# Side chains at a nanobody's interface with acyl carrier protein

The target was acyl carrier protein from Pseudomonadota.

Target sequence: MSDTPATPLSRDQIEADLCTILTDMTTDWDLEYDEPINGETRLMADLAFESIDVVQLVVAIEGHFKKRQMHFEHLLMVDGRYVQELQVKQISEFLEKALAA

Starting nanobody, numbered sequentially along the chain: EVQLVESGGGLVQPGGSLTLSCAASGFISDYNFPAWYRQAPGKKRELVAGIAADGRTRYMDSVKGRFTISRDNAKNSVYLQMNSLRAEDTAVYYCATLGLVYDPGLRRLVFSLLWGQGTLVTVSS

Every structure here was modeled, and every effect on binding is a prediction rather than a measurement.

## CDR3 and CDR2 along the target's S51–E62 helix

We began in CDR3, where V110→Q and L113→W together scored far below the starting design. V110 had rested on the target's H71, and L113 on its V58, V59 and E62. Tryptophan may have been too bulky for that stretch of helix, but the mutant could not be placed reliably, and either substitution could have been responsible.

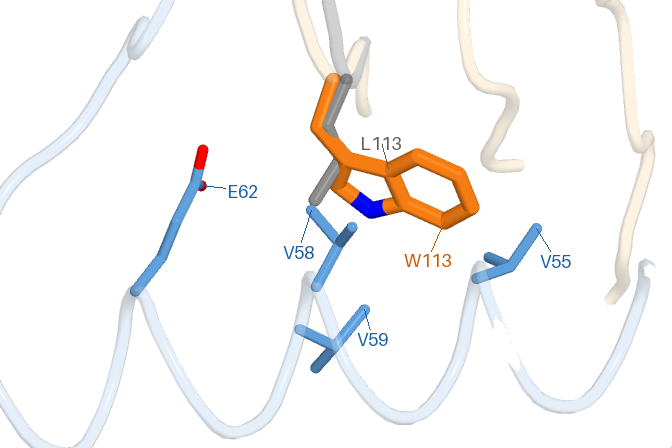
L113→W is overlaid on the earlier pose near target V58, V59 and E62, with the old side chain gray, the new one orange and target residues blue. Throughout, dashed lines are the polar contacts of just the one model drawn; the text goes by what most predictions agree on, which may be fewer bonds.

The next mutant combined R58→Y in CDR2 with V110→K and L113→I in CDR3, and its predicted affinity was much lower. R58 had lain against the target's I52 and formed a salt bridge with its D53, which tyrosine cannot do. With no trustworthy pose, that lost charge was only one possible cause.

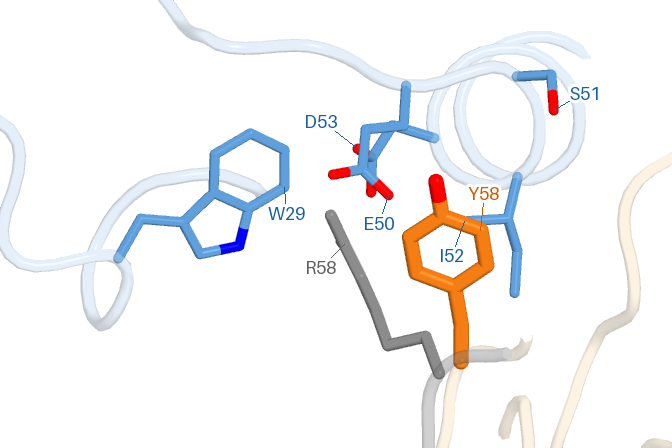
R58→Y is superimposed on the earlier pose beside target E50, I52 and D53.

G50→N in CDR2, with L113→D, was predicted to be strongly deleterious. G50 had only grazed the target's I52, and the new contacts were again uncertain. Asparagine might have crowded that spot, while aspartate would have brought a charge up against the target's valines.

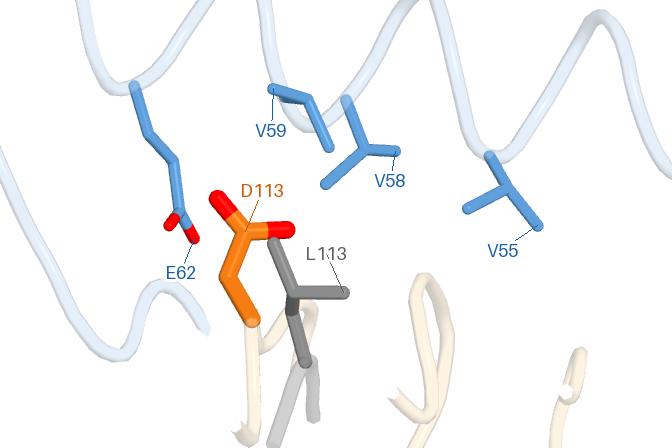
L113→D is laid onto the earlier pose facing target V58, V59 and E62.

On its own, R58→L scored below the starting design. Leucine could in principle still cover the target's I52, but could not pair with its D53. Although the pose was unresolved, this suggested that the positive charge mattered.

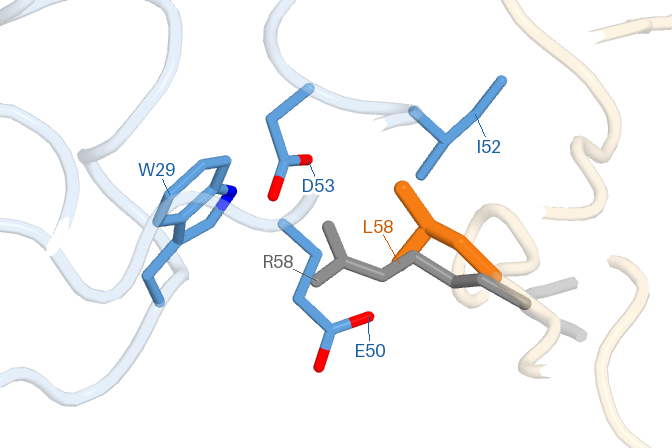
R58→L is shown with target E50, I52 and D53.

## CDR1 and CDR2 around the target's I52

In CDR1, F33→I gave much higher predicted affinity and became the best design so far. Phenylalanine had touched the target's S51, V55 and Y82; isoleucine kept these and reached its I52. CDR3 gained contacts too: L98 met target V54, L100 met target M77, and S112 hydrogen-bonded to the backbone of target M70. Perhaps the smaller side chain let the whole nanobody settle closer.

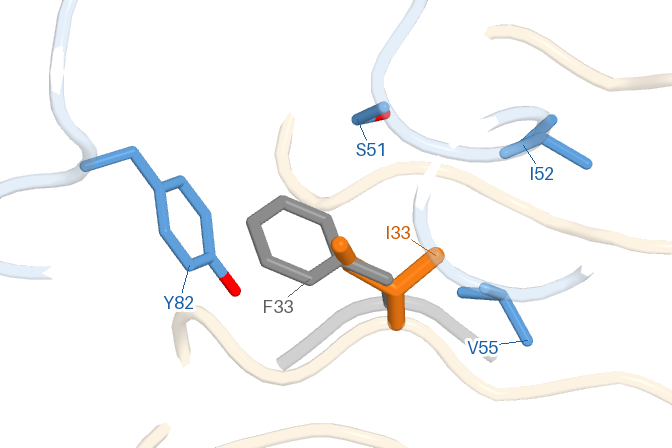
F33→I appears among target S51, I52, V55 and Y82.

On that background, R58→K with S112→L in CDR3 was expected to help, and both were carried forward. In the I33 design, R58 had bridged to the target's E50 as well as D53; lysine kept the D53 bridge and the contact with target I52. L112 exchanged serine's hydrogen bond for packing against target Q69. That packing may have outweighed the lost polar contacts, but neither substitution was tested alone.

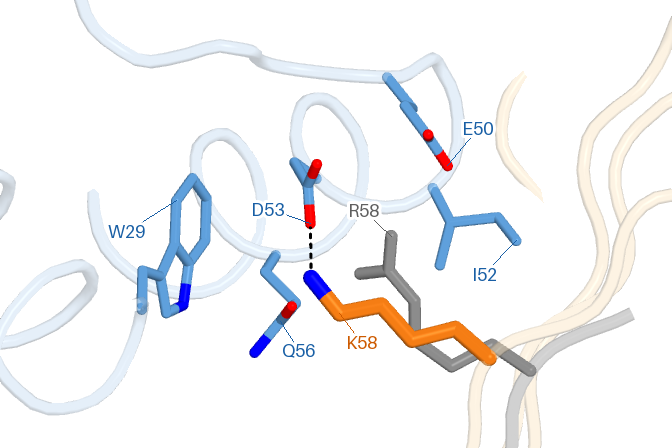
R58→K is drawn beside target E50, I52 and D53.

## The target's Q69–Y82 surface

Two CDR3 substitutions, F111→I and L112→H, scored below the best design so far. Locally, little changed. I111 kept the backbone hydrogen bonds to the target's F72 and E73 and the packing against its F72, E73, L76, M77 and Y82, while H112 still met target Q69. However, L98 lost target V54 and L100 lost target M77, so the loop may have fitted less well, even though V110 gained target E73.

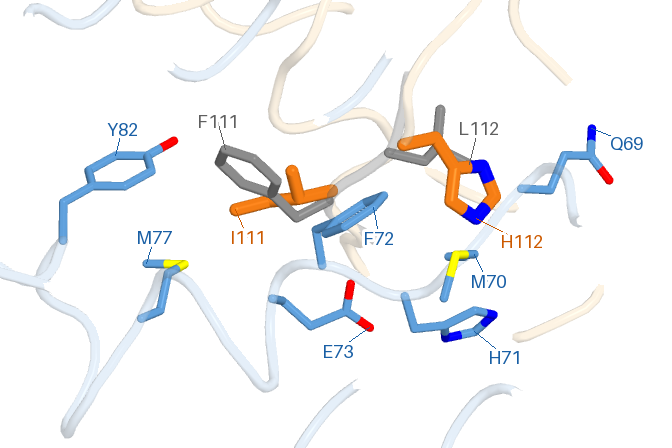
F111→I and L112→H are shown near target Q69, F72, E73, M77 and Y82.

Predicted affinity was far lower when I33→L came with R108→W and V110→T in CDR3. L33 no longer reached the target's I52, and W108 gave up the salt bridge to its E73 without finding another stable partner. T110 added hydrogen bonds to target H71 and E73, but these apparently did not compensate.

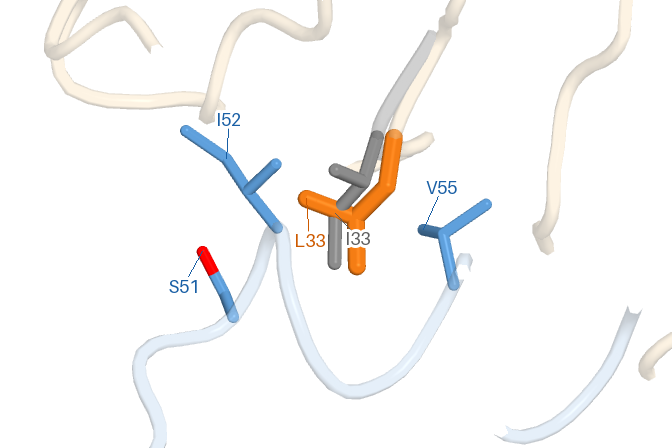
I33→L is seen against target S51, I52 and V55.

Y31→D in CDR1 was predicted to be neutral and was not kept. Tyrosine had leaned on the target's Y82 and hydrogen-bonded to it through the backbone. Aspartate also provided packing and a hydrogen bond there, which may explain the tie, although F111 lost contact with target M77.

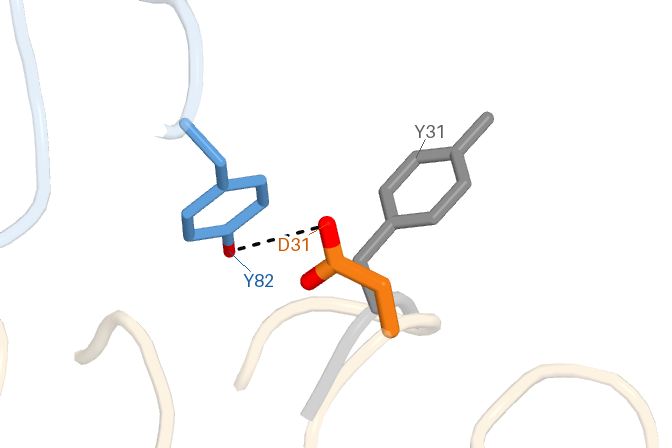
Y31→D is pictured next to target Y82.

The CDR3 trio L100→M, V101→I and R107→G scored about level with the best design so far and was set aside. Positions 101 and 107 had no lasting target contact before or after. Methionine lost leucine's contact with the target's M77, suggesting that this contact alone contributed little.

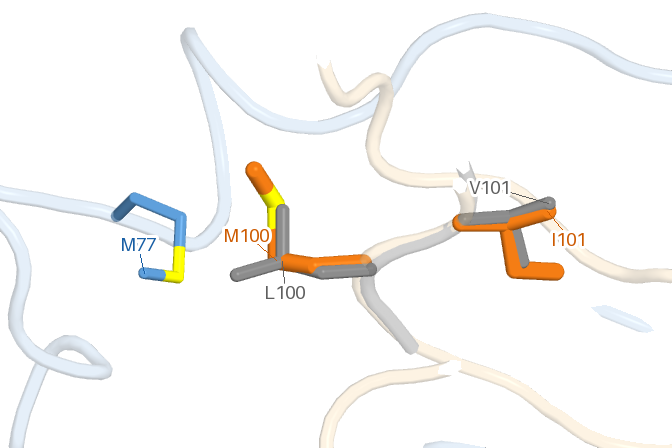
L100→M and V101→I are shown with target M77.

A52→Y in CDR2, paired with L98→M in CDR3, was expected to hurt. Tyrosine kept alanine's contact with the target's I52 and added its E50. Methionine stayed on target V55 and V58 but traded V54 for F72. Elsewhere, A53 gained a backbone hydrogen bond to target S51, while L113 lost target E62. Reaching new residues may have come at the expense of the existing fit.

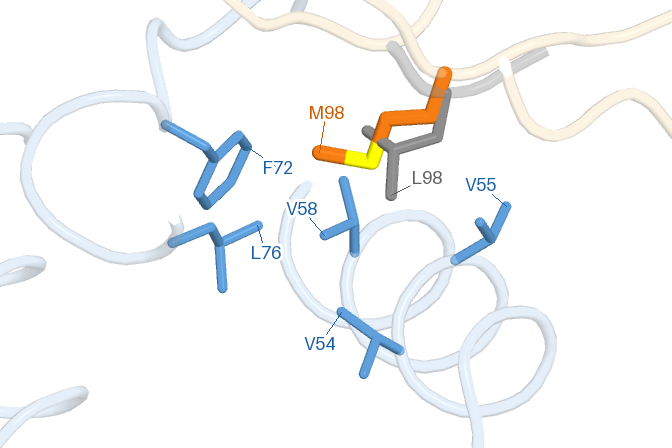
L98→M appears among target V54, V55, V58, F72 and L76.

## CDR3 around the target's H71, F72 and E73

Y31→D returned alongside L106→E and F111→L in CDR3, and this mutant scored above the best design so far, replacing it. D31 now only brushed the target's Y82, while E106 lay against its H71, which leucine had hardly reached. L111 preserved phenylalanine's packing and backbone hydrogen bonds. V110 gained target E73, and L98 lost target V54. Since Y31→D alone had been neutral, the CDR3 pair was the likelier source of the gain, though their effects could not be separated.

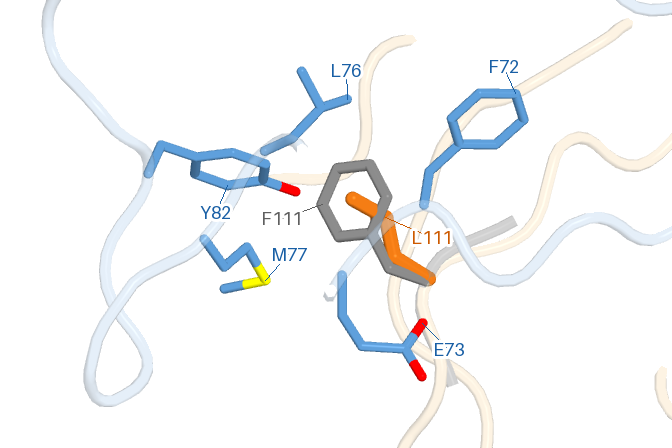
F111→L is surrounded by target F72, E73, L76, M77 and Y82.

From there, E106→L, R107→G and L112→R lowered predicted affinity. L106 withdrew to the fringe of the target's H71, position 107 remained out of contact, and R112 still met target Q69. V110 also lost target H71, and L111 lost its backbone pairing with target F72. One reading is that the loop had shifted, perhaps loosened by glycine, although an earlier mutant had tolerated G107.

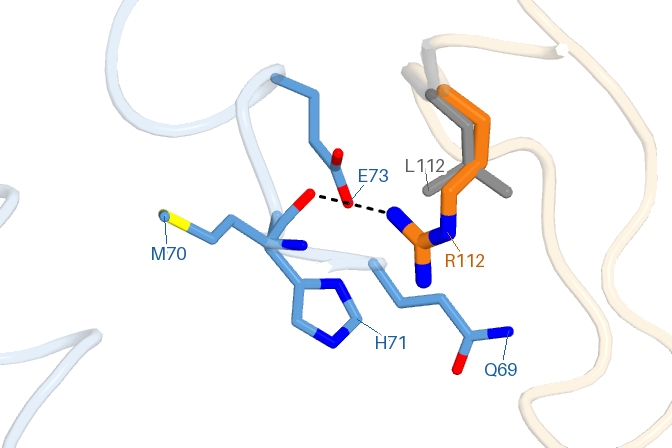
L112→R is drawn near target Q69, M70, H71 and E73.

Also in CDR3, L109→E, L111→F and L113→I were together predicted to be deleterious. Position 109 stayed at the edge of the target's E73, and F111 missed its M77. I113 retained target V58 but lost V59 and E62, while L112 lost target Q69. D31 gained packing and a hydrogen bond with target Y82, evidently not enough. Isoleucine, which branches nearer the backbone, may have spanned the helix less well than leucine.

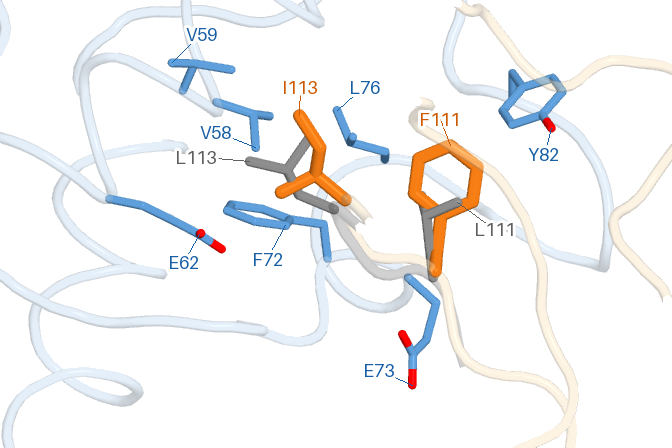
L111→F and L113→I are shown with target V58, V59, E62, F72, L76 and Y82.

The mutant carrying D31→I and R108→S scored below the best design so far. I31 lost aspartate's faint touch on the target's Y82, although neighboring N32 gained a hydrogen bond to it. Serine gave up both arginine's hydrogen bond to target H71 and its salt bridge with target E73, plausibly the greater cost.

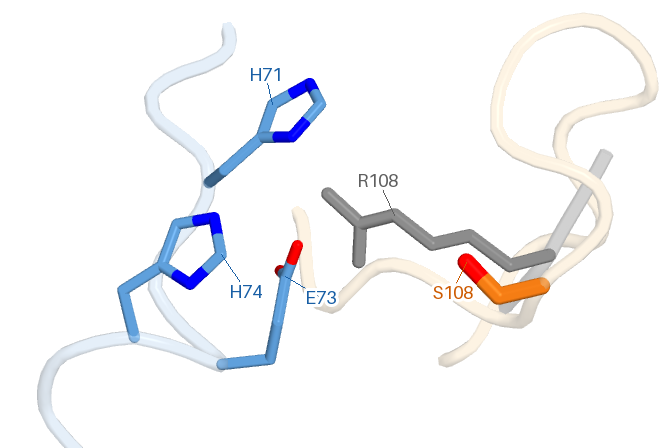
R108→S is seen beside target H71, E73 and H74.

With G50→A in CDR2 and L98→F and L100→V in CDR3, predicted affinity was essentially unchanged, and none was kept. Alanine made fuller contact with the target's I52, and F98 added target F72 and L76 to V55 and V58. V100 only skimmed target M77, where leucine had packed, and Y82. The extra contacts did not explain the flat result.

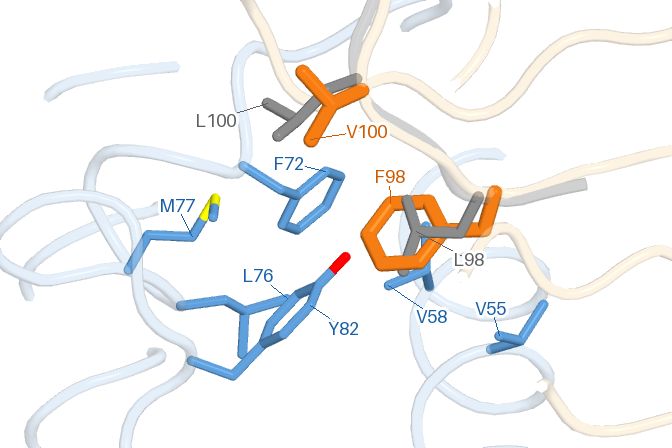
L98→F and L100→V appear with target V55, V58, F72, L76, M77 and Y82.

## The whole interface

The best design overall carried Y31→D, F33→I, R58→K, L106→E, F111→L and S112→L. It scored far above the start, with a confidently modeled interface.

Its sequence: EVQLVESGGGLVQPGGSLTLSCAASGFISDDNIPAWYRQAPGKKRELVAGIAADGRTKYMDSVKGRFTISRDNAKNSVYLQMNSLRAEDTAVYYCATLGLVYDPGERRLVLLLLWGQGTLVTVSS

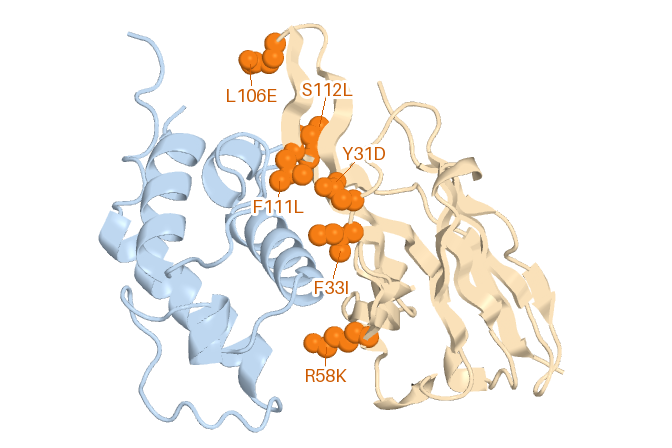
The whole complex is shown with the target pale blue, the nanobody pale orange and side chains differing from the start as orange spheres.

So what did this target want from a binder? Along its S51–E62 helix, the predictions favored moderately sized hydrophobic side chains. The clearest case was isoleucine at binder position 33, against target I52 and V55. Binder L98 and L113 continued that surface, with framework Y37 and W115 on target V59. Nearby, binder L111 packed between target F72 and Y82 while its backbone paired with F72, and L112 covered target Q69.

Around this core, the predictions favored positive charges facing the target's acids: binder R56 at E50, K58 at D53 and R108 at E73. Binder E106 and V110 lay against target H71, while binder positions 31, 100 and 101 looked more forgiving.

The predictions argued against removing the charge at binder position 58 or 108, or replacing I33, V110 or L113. Apart from positions 33 and 58, those cautions rested entirely on mutants with several substitutions. Larger side chains that merely touched more of the target brought no dependable gain in predicted affinity.